Substitutions in a nanobody against a Rahnella plasmid stabilization system protein

The starting design is a 116-residue nanobody with no well-defined position on its target, a plasmid stabilization system protein from Rahnella. All structures and outcomes described here come from computation, not from experiment.

Target sequence: MSATKSKITIEYLQTVKLSIDEIASFQTLQGNDPLKIINAVLDEFETKVKVFPLSCPVSPDLAALGIIKYRECNTLSGYRIIYTYDEPANLISVYVLLSQRQNVQALLFKKLIMG

Starting nanobody: QVQLVESGGGLVRTGGSLRLSCAASGSISDIRYVKWYRQAPGLQREWIATILVERAASYASSVEGRFTGSRENEETVYLYLNNLEPEDTAVYYCEVRLWGTKEDYWGQGTQVTVSS

In silico complex, binder last:
Amino acid sequence: MSATKSKITIEYLQTVKLSIDEIASFQTLQGNDPLKIINAVLDEFETKVKVFPLSCPVSPDLAALGIIKYRECNTLSGYRIIYTYDEPANLISVYVLLSQRQNVQALLFKKLIMG
Amino acid sequence: QVQLVESGGGLVRTGGSLRLSCAASGSISDIRYVKWYRQAPGLQREWIATILVERAASYASSVEGRFTGSRENEETVYLYLNNLEPEDTAVYYCEVRLWGTKEDYWGQGTQVTVSS
């Protein structure tokens, strides 16, 4: 059984670039290499969702607020990636990259998205 | 079809500055990161910088503090070369990784010549 595999497109929104700046600042203060850390997180995320776009659960923090369209990928290194998947377009849209210590930031993310 | 164009090379005197650019066209994906390399005559290609964003970039020790990467837009990345020295003379290449792919793309190179 052979099927032509549809190519998944991953789009990174502007809020991700802001998240990267915040993470880069924090990791630099910790004496770490932010380029290496951020690339490893993104590579882990892309590998997982390109195989199974819906493999990550609905975001628990947002689901608790009644918002069920966002999914949350938790990487082994302790980062959280908030995304959606549009099946008809085969499109993953990535909204923000958070560390585990940014639970308060997740609430601020809700305010930015929900207005 | 992705096309990469390096530009901005030229002849400058010691202590001068240049701005190199690496522009990708013909792609539906934006640049994720750019790696810059250089190759002097008779030497092996040397990695000099990797730029994701300005604050998430890494530089070889030989250029750190003198070279700075930045992003113009989703399709163009710059490398600012300051306080150039004759040993910086080389052909400079960019290697581009696009979002959503593991493929790398290379440009043809741009010549930088630093006279004493």

Residues are numbered sequentially along each chain, without an antibody numbering scheme. Every change is in the nanobody, and each mutant is compared with the parent, the best design up to that point.

L52S+K102H is predicted to bind worse. It replaces a hydrophobic CDR2 side chain with a small polar one and removes a CDR3 positive charge. Neither mutant nor parent docks convincingly, so contacts cannot explain the difference, and the starting design remains the parent.

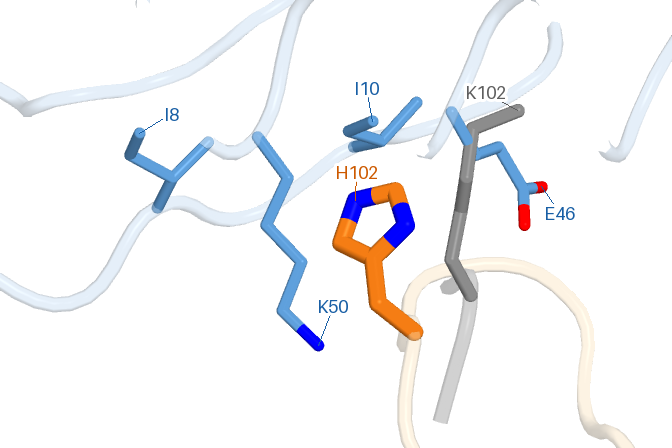
K102H near target I8, I10, E46 and K50, with the old binder overlaid on the new pose (old side chain gray, new orange, target residues blue). Here and below, any dashes link polar atoms that lie close in one sampled model; only those that persist from model to model count as bonds in the text.

V53T+W99V is predicted to bind much better and becomes the parent. A defined interface appears. In CDR2, T53 lies against target K17 and I20 and hydrogen-bonds to D21, which valine's side chain cannot do. In CDR3, the smaller V99 rests on target I10 and Y12. Either change, or both, could be responsible.

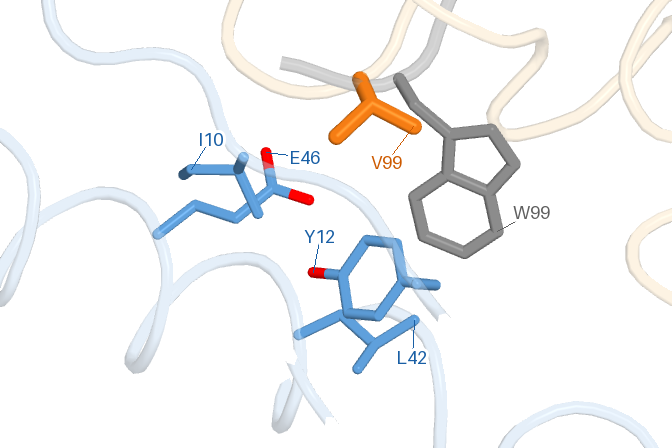
W99V beside target I10, Y12, L42 and E46.

For A56D+T101G, the predicted effect is strongly negative. In the parent, A56 in CDR2 grazes target I20, D21, A24, L35 and I38, and T101 in CDR3 brushes target E46 and K50. The mutant has no reliable placement. Aspartate may suit this greasy patch and its acidic neighbor poorly, while glycine may loosen CDR3.

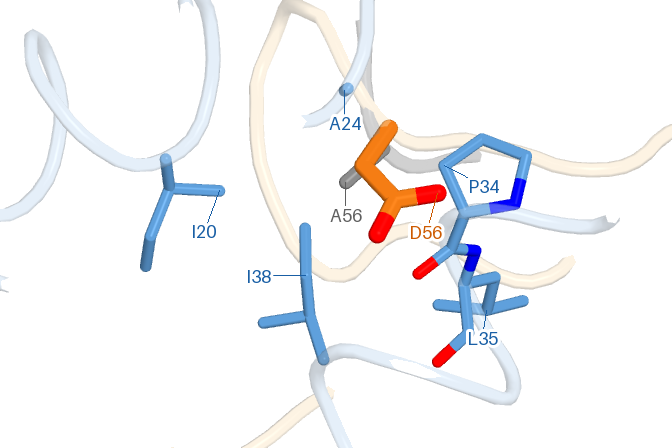
A56D overlaid on the parent's pose, with target I20, A24, P34, L35 and I38.

T53H+E54Y is predicted to bind much worse. H53 keeps the contact with target K17 and a hydrogen bond to D21 but loses I20. Y54, like the glutamate it replaces, only skims target D21. The two rings thus add no contacts, and the lost hydrophobic one may matter.

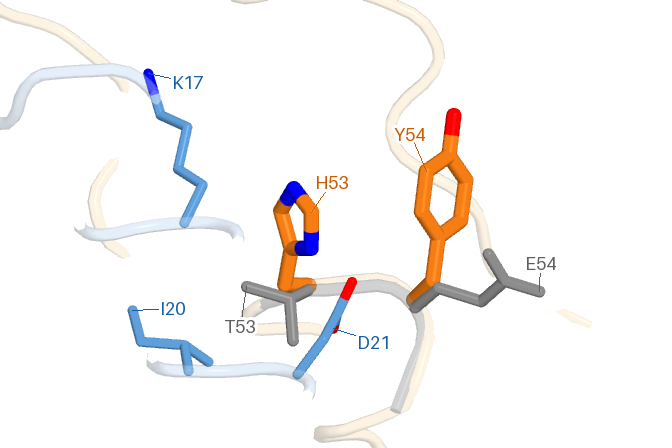
T53H and E54Y beside target K17, I20 and D21.

The prediction for T53S+S58M is also strongly negative, and the docking becomes uncertain. Serine retains a hydroxyl but lacks the methyl group that may help T53 sit against target K17 and I20. Methionine adds bulk at CDR2 position 58, where serine only grazes target L35.

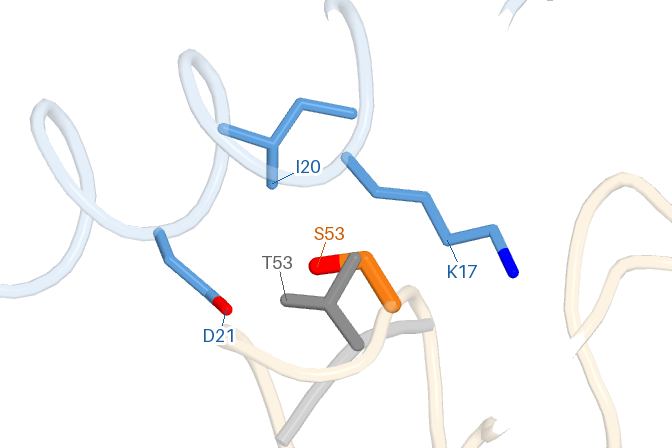
T53S overlaid on the parent's pose, with target K17, I20 and D21.

T53V+S58I likewise is predicted to bind far worse, with no settled pose. Restoring valine keeps threonine's shape but removes the hydroxyl available to target D21. Since this mutant and the previous one both enlarge S58, crowding near target L35 is another plausible explanation.

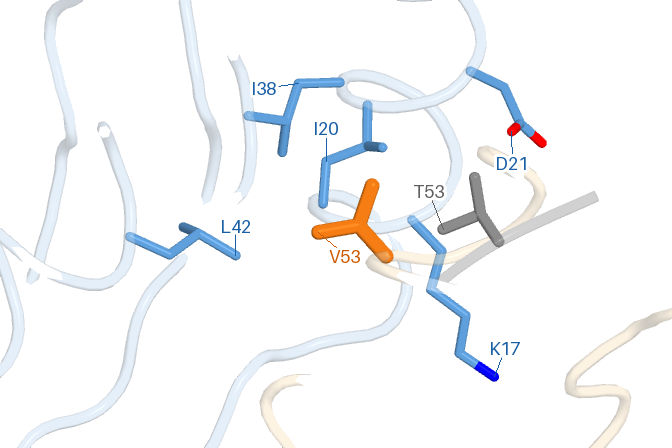
T53V overlaid on the parent's pose, with target K17, I20, D21, I38 and L42.

R32D+Y33W, in CDR1, has a large negative predicted effect. The parent's R32 forms salt bridges with target D43 and E46, hydrogen-bonds to N39 and lies along L42, while Y33 also rests on target N39. The mutant loses its defined placement. Repulsion between D32 and the acidic pair is a likely cause, though the larger W33 may contribute.

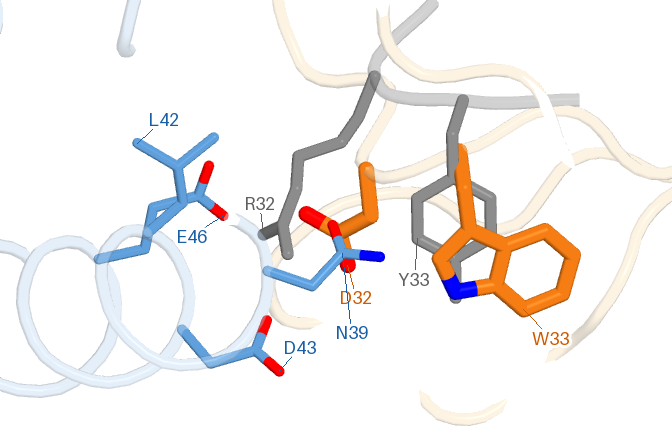
R32D and Y33W overlaid on the parent's pose, with target N39, L42, D43 and E46.

T53Q+V99F is predicted to bind better and is carried forward. Q53 keeps target K17 and I20, and the hydrogen bond to D21 now involves backbone. F99 gives up target I10, keeps Y12 and reaches I20 and L42, a hydrophobic surface suited to an aromatic ring.

The pose shifts as well. Nanobody D30 gains a salt bridge with target K17, and Y33 gains contact with target L35 and a hydrogen bond to N39. Nanobody L52 leaves target I38, R55 no longer presses against target D21, and R32 loses its bond to the backbone of target N39. The predicted gain cannot be assigned to one change.

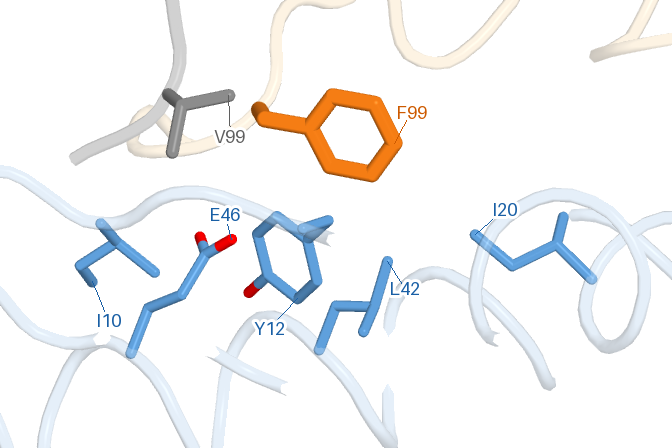
V99F among target I10, Y12, I20, L42 and E46.

With Y33R+E54T, predicted binding is much worse and no dependable pose remains. Arginine puts a charge where the Y33 ring meets target L35 and N39. The shorter threonine replaces E54, which in this parent touches target L18 and hydrogen-bonds to Q14 and, through backbone, D21. Either loss could unseat the nanobody.

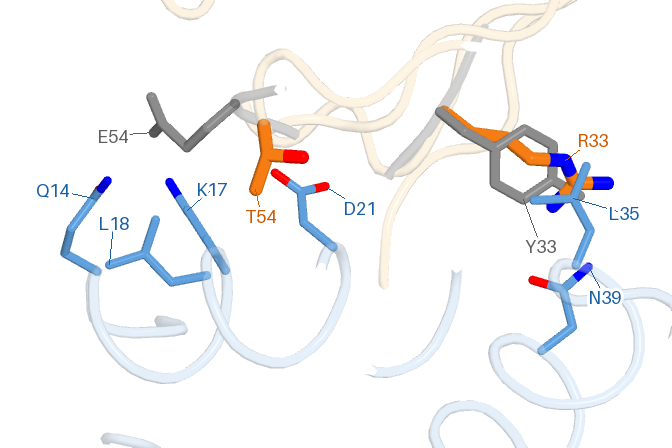
E54T and Y33R overlaid on the parent's pose, with target Q14, K17, L18, D21, L35 and N39.

R97K+G100R, in CDR3, is predicted to bind far worse and cannot be placed with confidence. The parent's R97 pairs with target D43, and G100 makes backbone hydrogen bonds with target E46 and K50. Lysine keeps the charge but has less reach, and a large side chain at 100 may obstruct the close backbone approach.

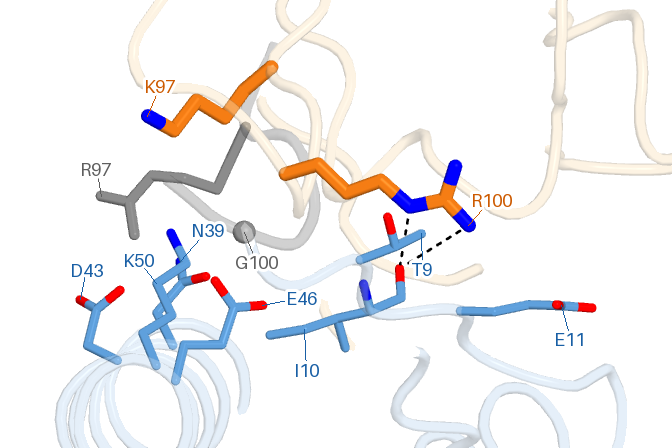
G100R and R97K with target T9, I10, E11, N39, D43, E46 and K50.

The predicted effect of L52I+A56H is positive, and this mutant becomes the parent. I52 keeps target L35 and trades A24 for P34 and I38, nonpolar partners for its branched side chain. H56 retains alanine's contact with target D21, covers A24 and hydrogen-bonds to S25, so the two changes appear complementary. Nanobody Q53 and R55 also settle against target D21 and F99 reaches target K17, while E54 leaves target L18.

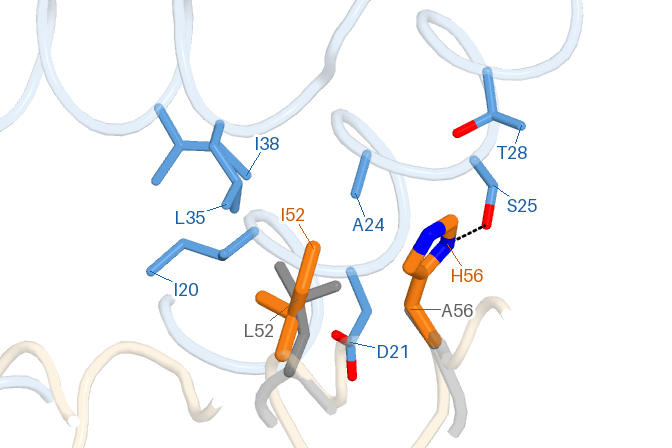
L52I and A56H with target I20, D21, A24, S25, T28, L35 and I38.

Y33F+Q53T is predicted to bind much worse. Lacking the hydroxyl, F33 keeps target L35 but loses both its contact and its hydrogen bond with N39. T53 holds target I20 and D21 but not K17, which nanobody D30 now lies against. Nanobody T50, I52 and E54 each lose an interaction. Threonine served at 53 in an earlier parent, so the fault may lie with F33 or with the altered surroundings.

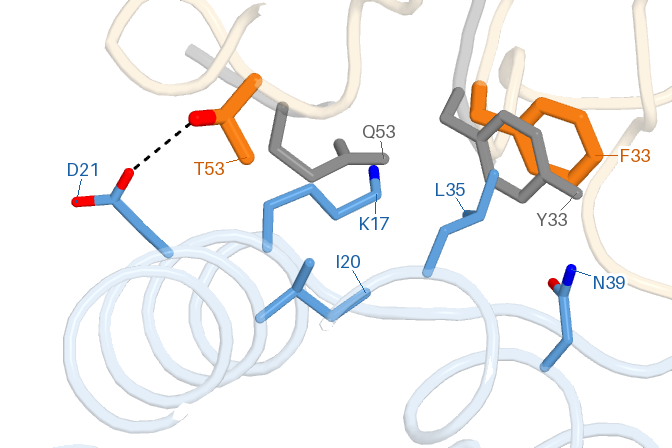
Q53T and Y33F with target K17, I20, D21, L35 and N39.

For R32K+R97I, the prediction is sharply negative. K32 only brushes target N39 and L42, without arginine's hydrogen bond or its salt bridges to D43 and E46. R97, by now only lightly touching target N39 and D43, becomes an isoleucine with no lasting contact. Nanobody G100 loses its backbone bonds and I52 leaves target I38. Positive charge alone seems insufficient at 32, probably because arginine's broad guanidinium group can engage several partners.

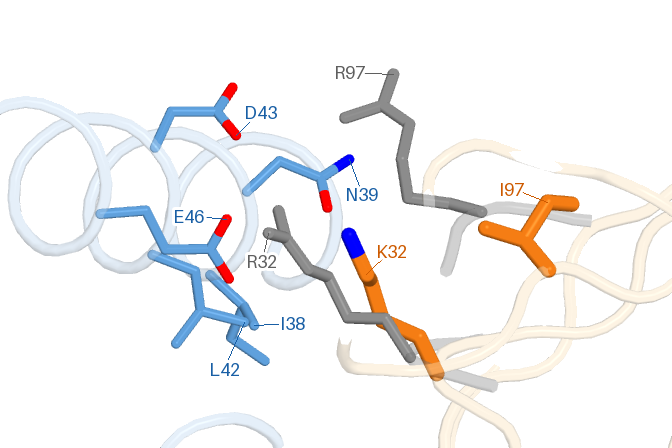
R32K and R97I with target I38, N39, L42, D43 and E46.

R55L+F99W is predicted to bind far worse. In CDR2, L55 keeps arginine's contact and backbone bond with target D21, but loses L18 and offers the aspartate no countercharge. W99 touches the same target residues as F99: Y12, K17, I20 and L42. Its extra bulk may displace neighbors, since the links from nanobody R32 to target D43, G100 to E46 and I52 to I38 disappear.

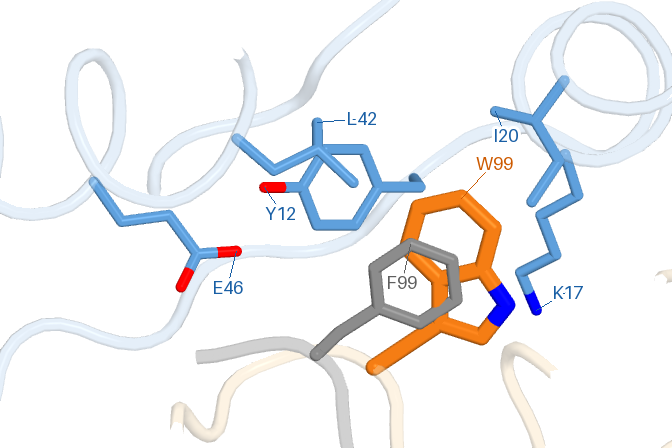
F99W among target Y12, K17, I20, L42 and E46.

F99I+G100N has a strongly negative predicted effect. I99 retains target Y12 and I20 but no longer spans to K17 and L42. N100 merely skims target Y12, E46 and K50, without glycine's backbone bonds. Nanobody R97 gains contact with target N39, but R32 loses its salt bridge to target E46. As with G100R, a side chain at 100 may hold the loop away.

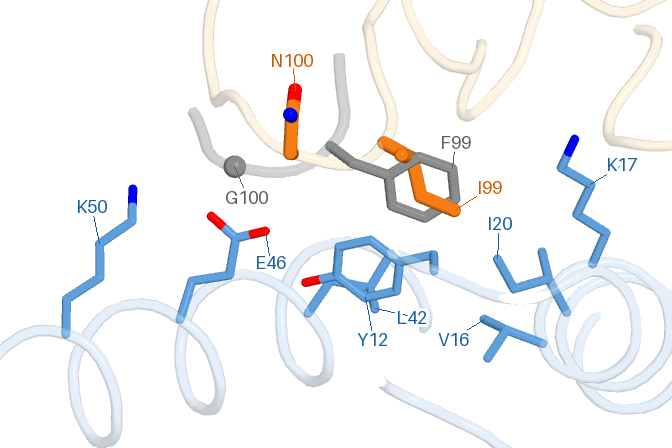
F99I and G100N with target Y12, V16, K17, I20, L42, E46 and K50.

Q53Y+R55N is predicted to bind much worse. Y53 keeps contact with target K17 and D21 and hydrogen-bonds to Q14, but loses I20, as H53 did, along with the backbone bond to D21. N55 loses target L18 and only grazes D21. Nanobody H56 leaves target D21 and bonds to T28, while D30 and I52 gain contacts. These additions apparently do not offset the looser hold around target D21.

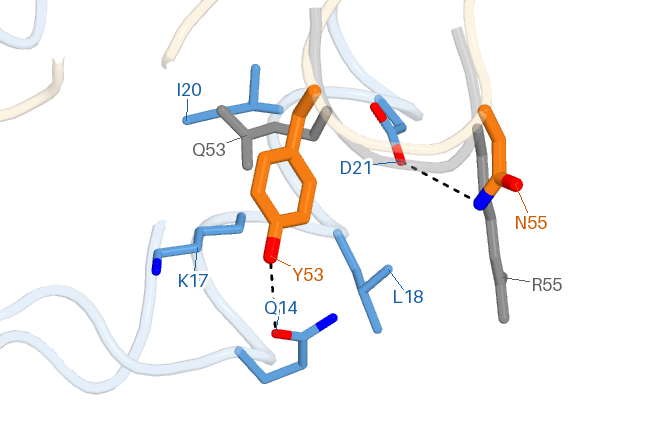
Q53Y and R55N with target Q14, K17, L18, I20 and D21.

The best design overall is the L52I+A56H mutant, which differs from the start by L52I+V53Q+A56H+W99F. It has a confidently modelled interface and is predicted to bind far better than the starting nanobody.

Final nanobody: QVQLVESGGGLVRTGGSLRLSCAASGSISDIRYVKWYRQAPGLQREWIATIIQERHASYASSVEGRFTGSRENEETVYLYLNNLEPEDTAVYYCEVRLFGTKEDYWGQGTQVTVSS

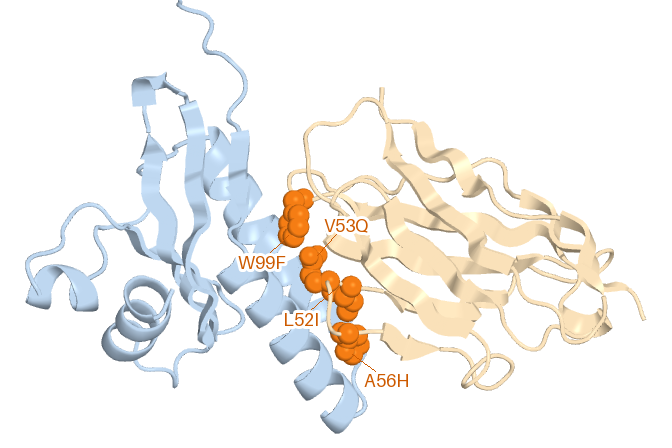
The final complex, with the target pale blue, the nanobody pale orange and side chains that differ from the start shown as orange spheres.

Because the changes come in pairs, preferences at single positions are inferences. On this largely helical site, the predictions favor hydrophobic contacts framed by well-matched polar groups. In CDR1, they favor arginine at 32 for target N39, D43 and E46, and tyrosine at 33 for target L35 and N39, with nanobody D30 pairing with target K17. In CDR2, they favor isoleucine at 52 against target P34, L35 and I38, and glutamine at 53, which reaches target K17, I20 and D21. Nanobody R55 and H56 complete the hold around target D21, extending to L18, A24 and S25. In CDR3, phenylalanine at 99 covers target Y12, K17, I20 and L42, and glycine at 100 allows backbone bonds to target E46 and K50.

The predictions argue against acidic residues at nanobody positions 32 and 56, rings at 53, tryptophan at 99 and added bulk at 58 or 100. They also disfavor replacing R32, Y33 or R55, even with substitutes as similar as lysine at 32 or phenylalanine at 33.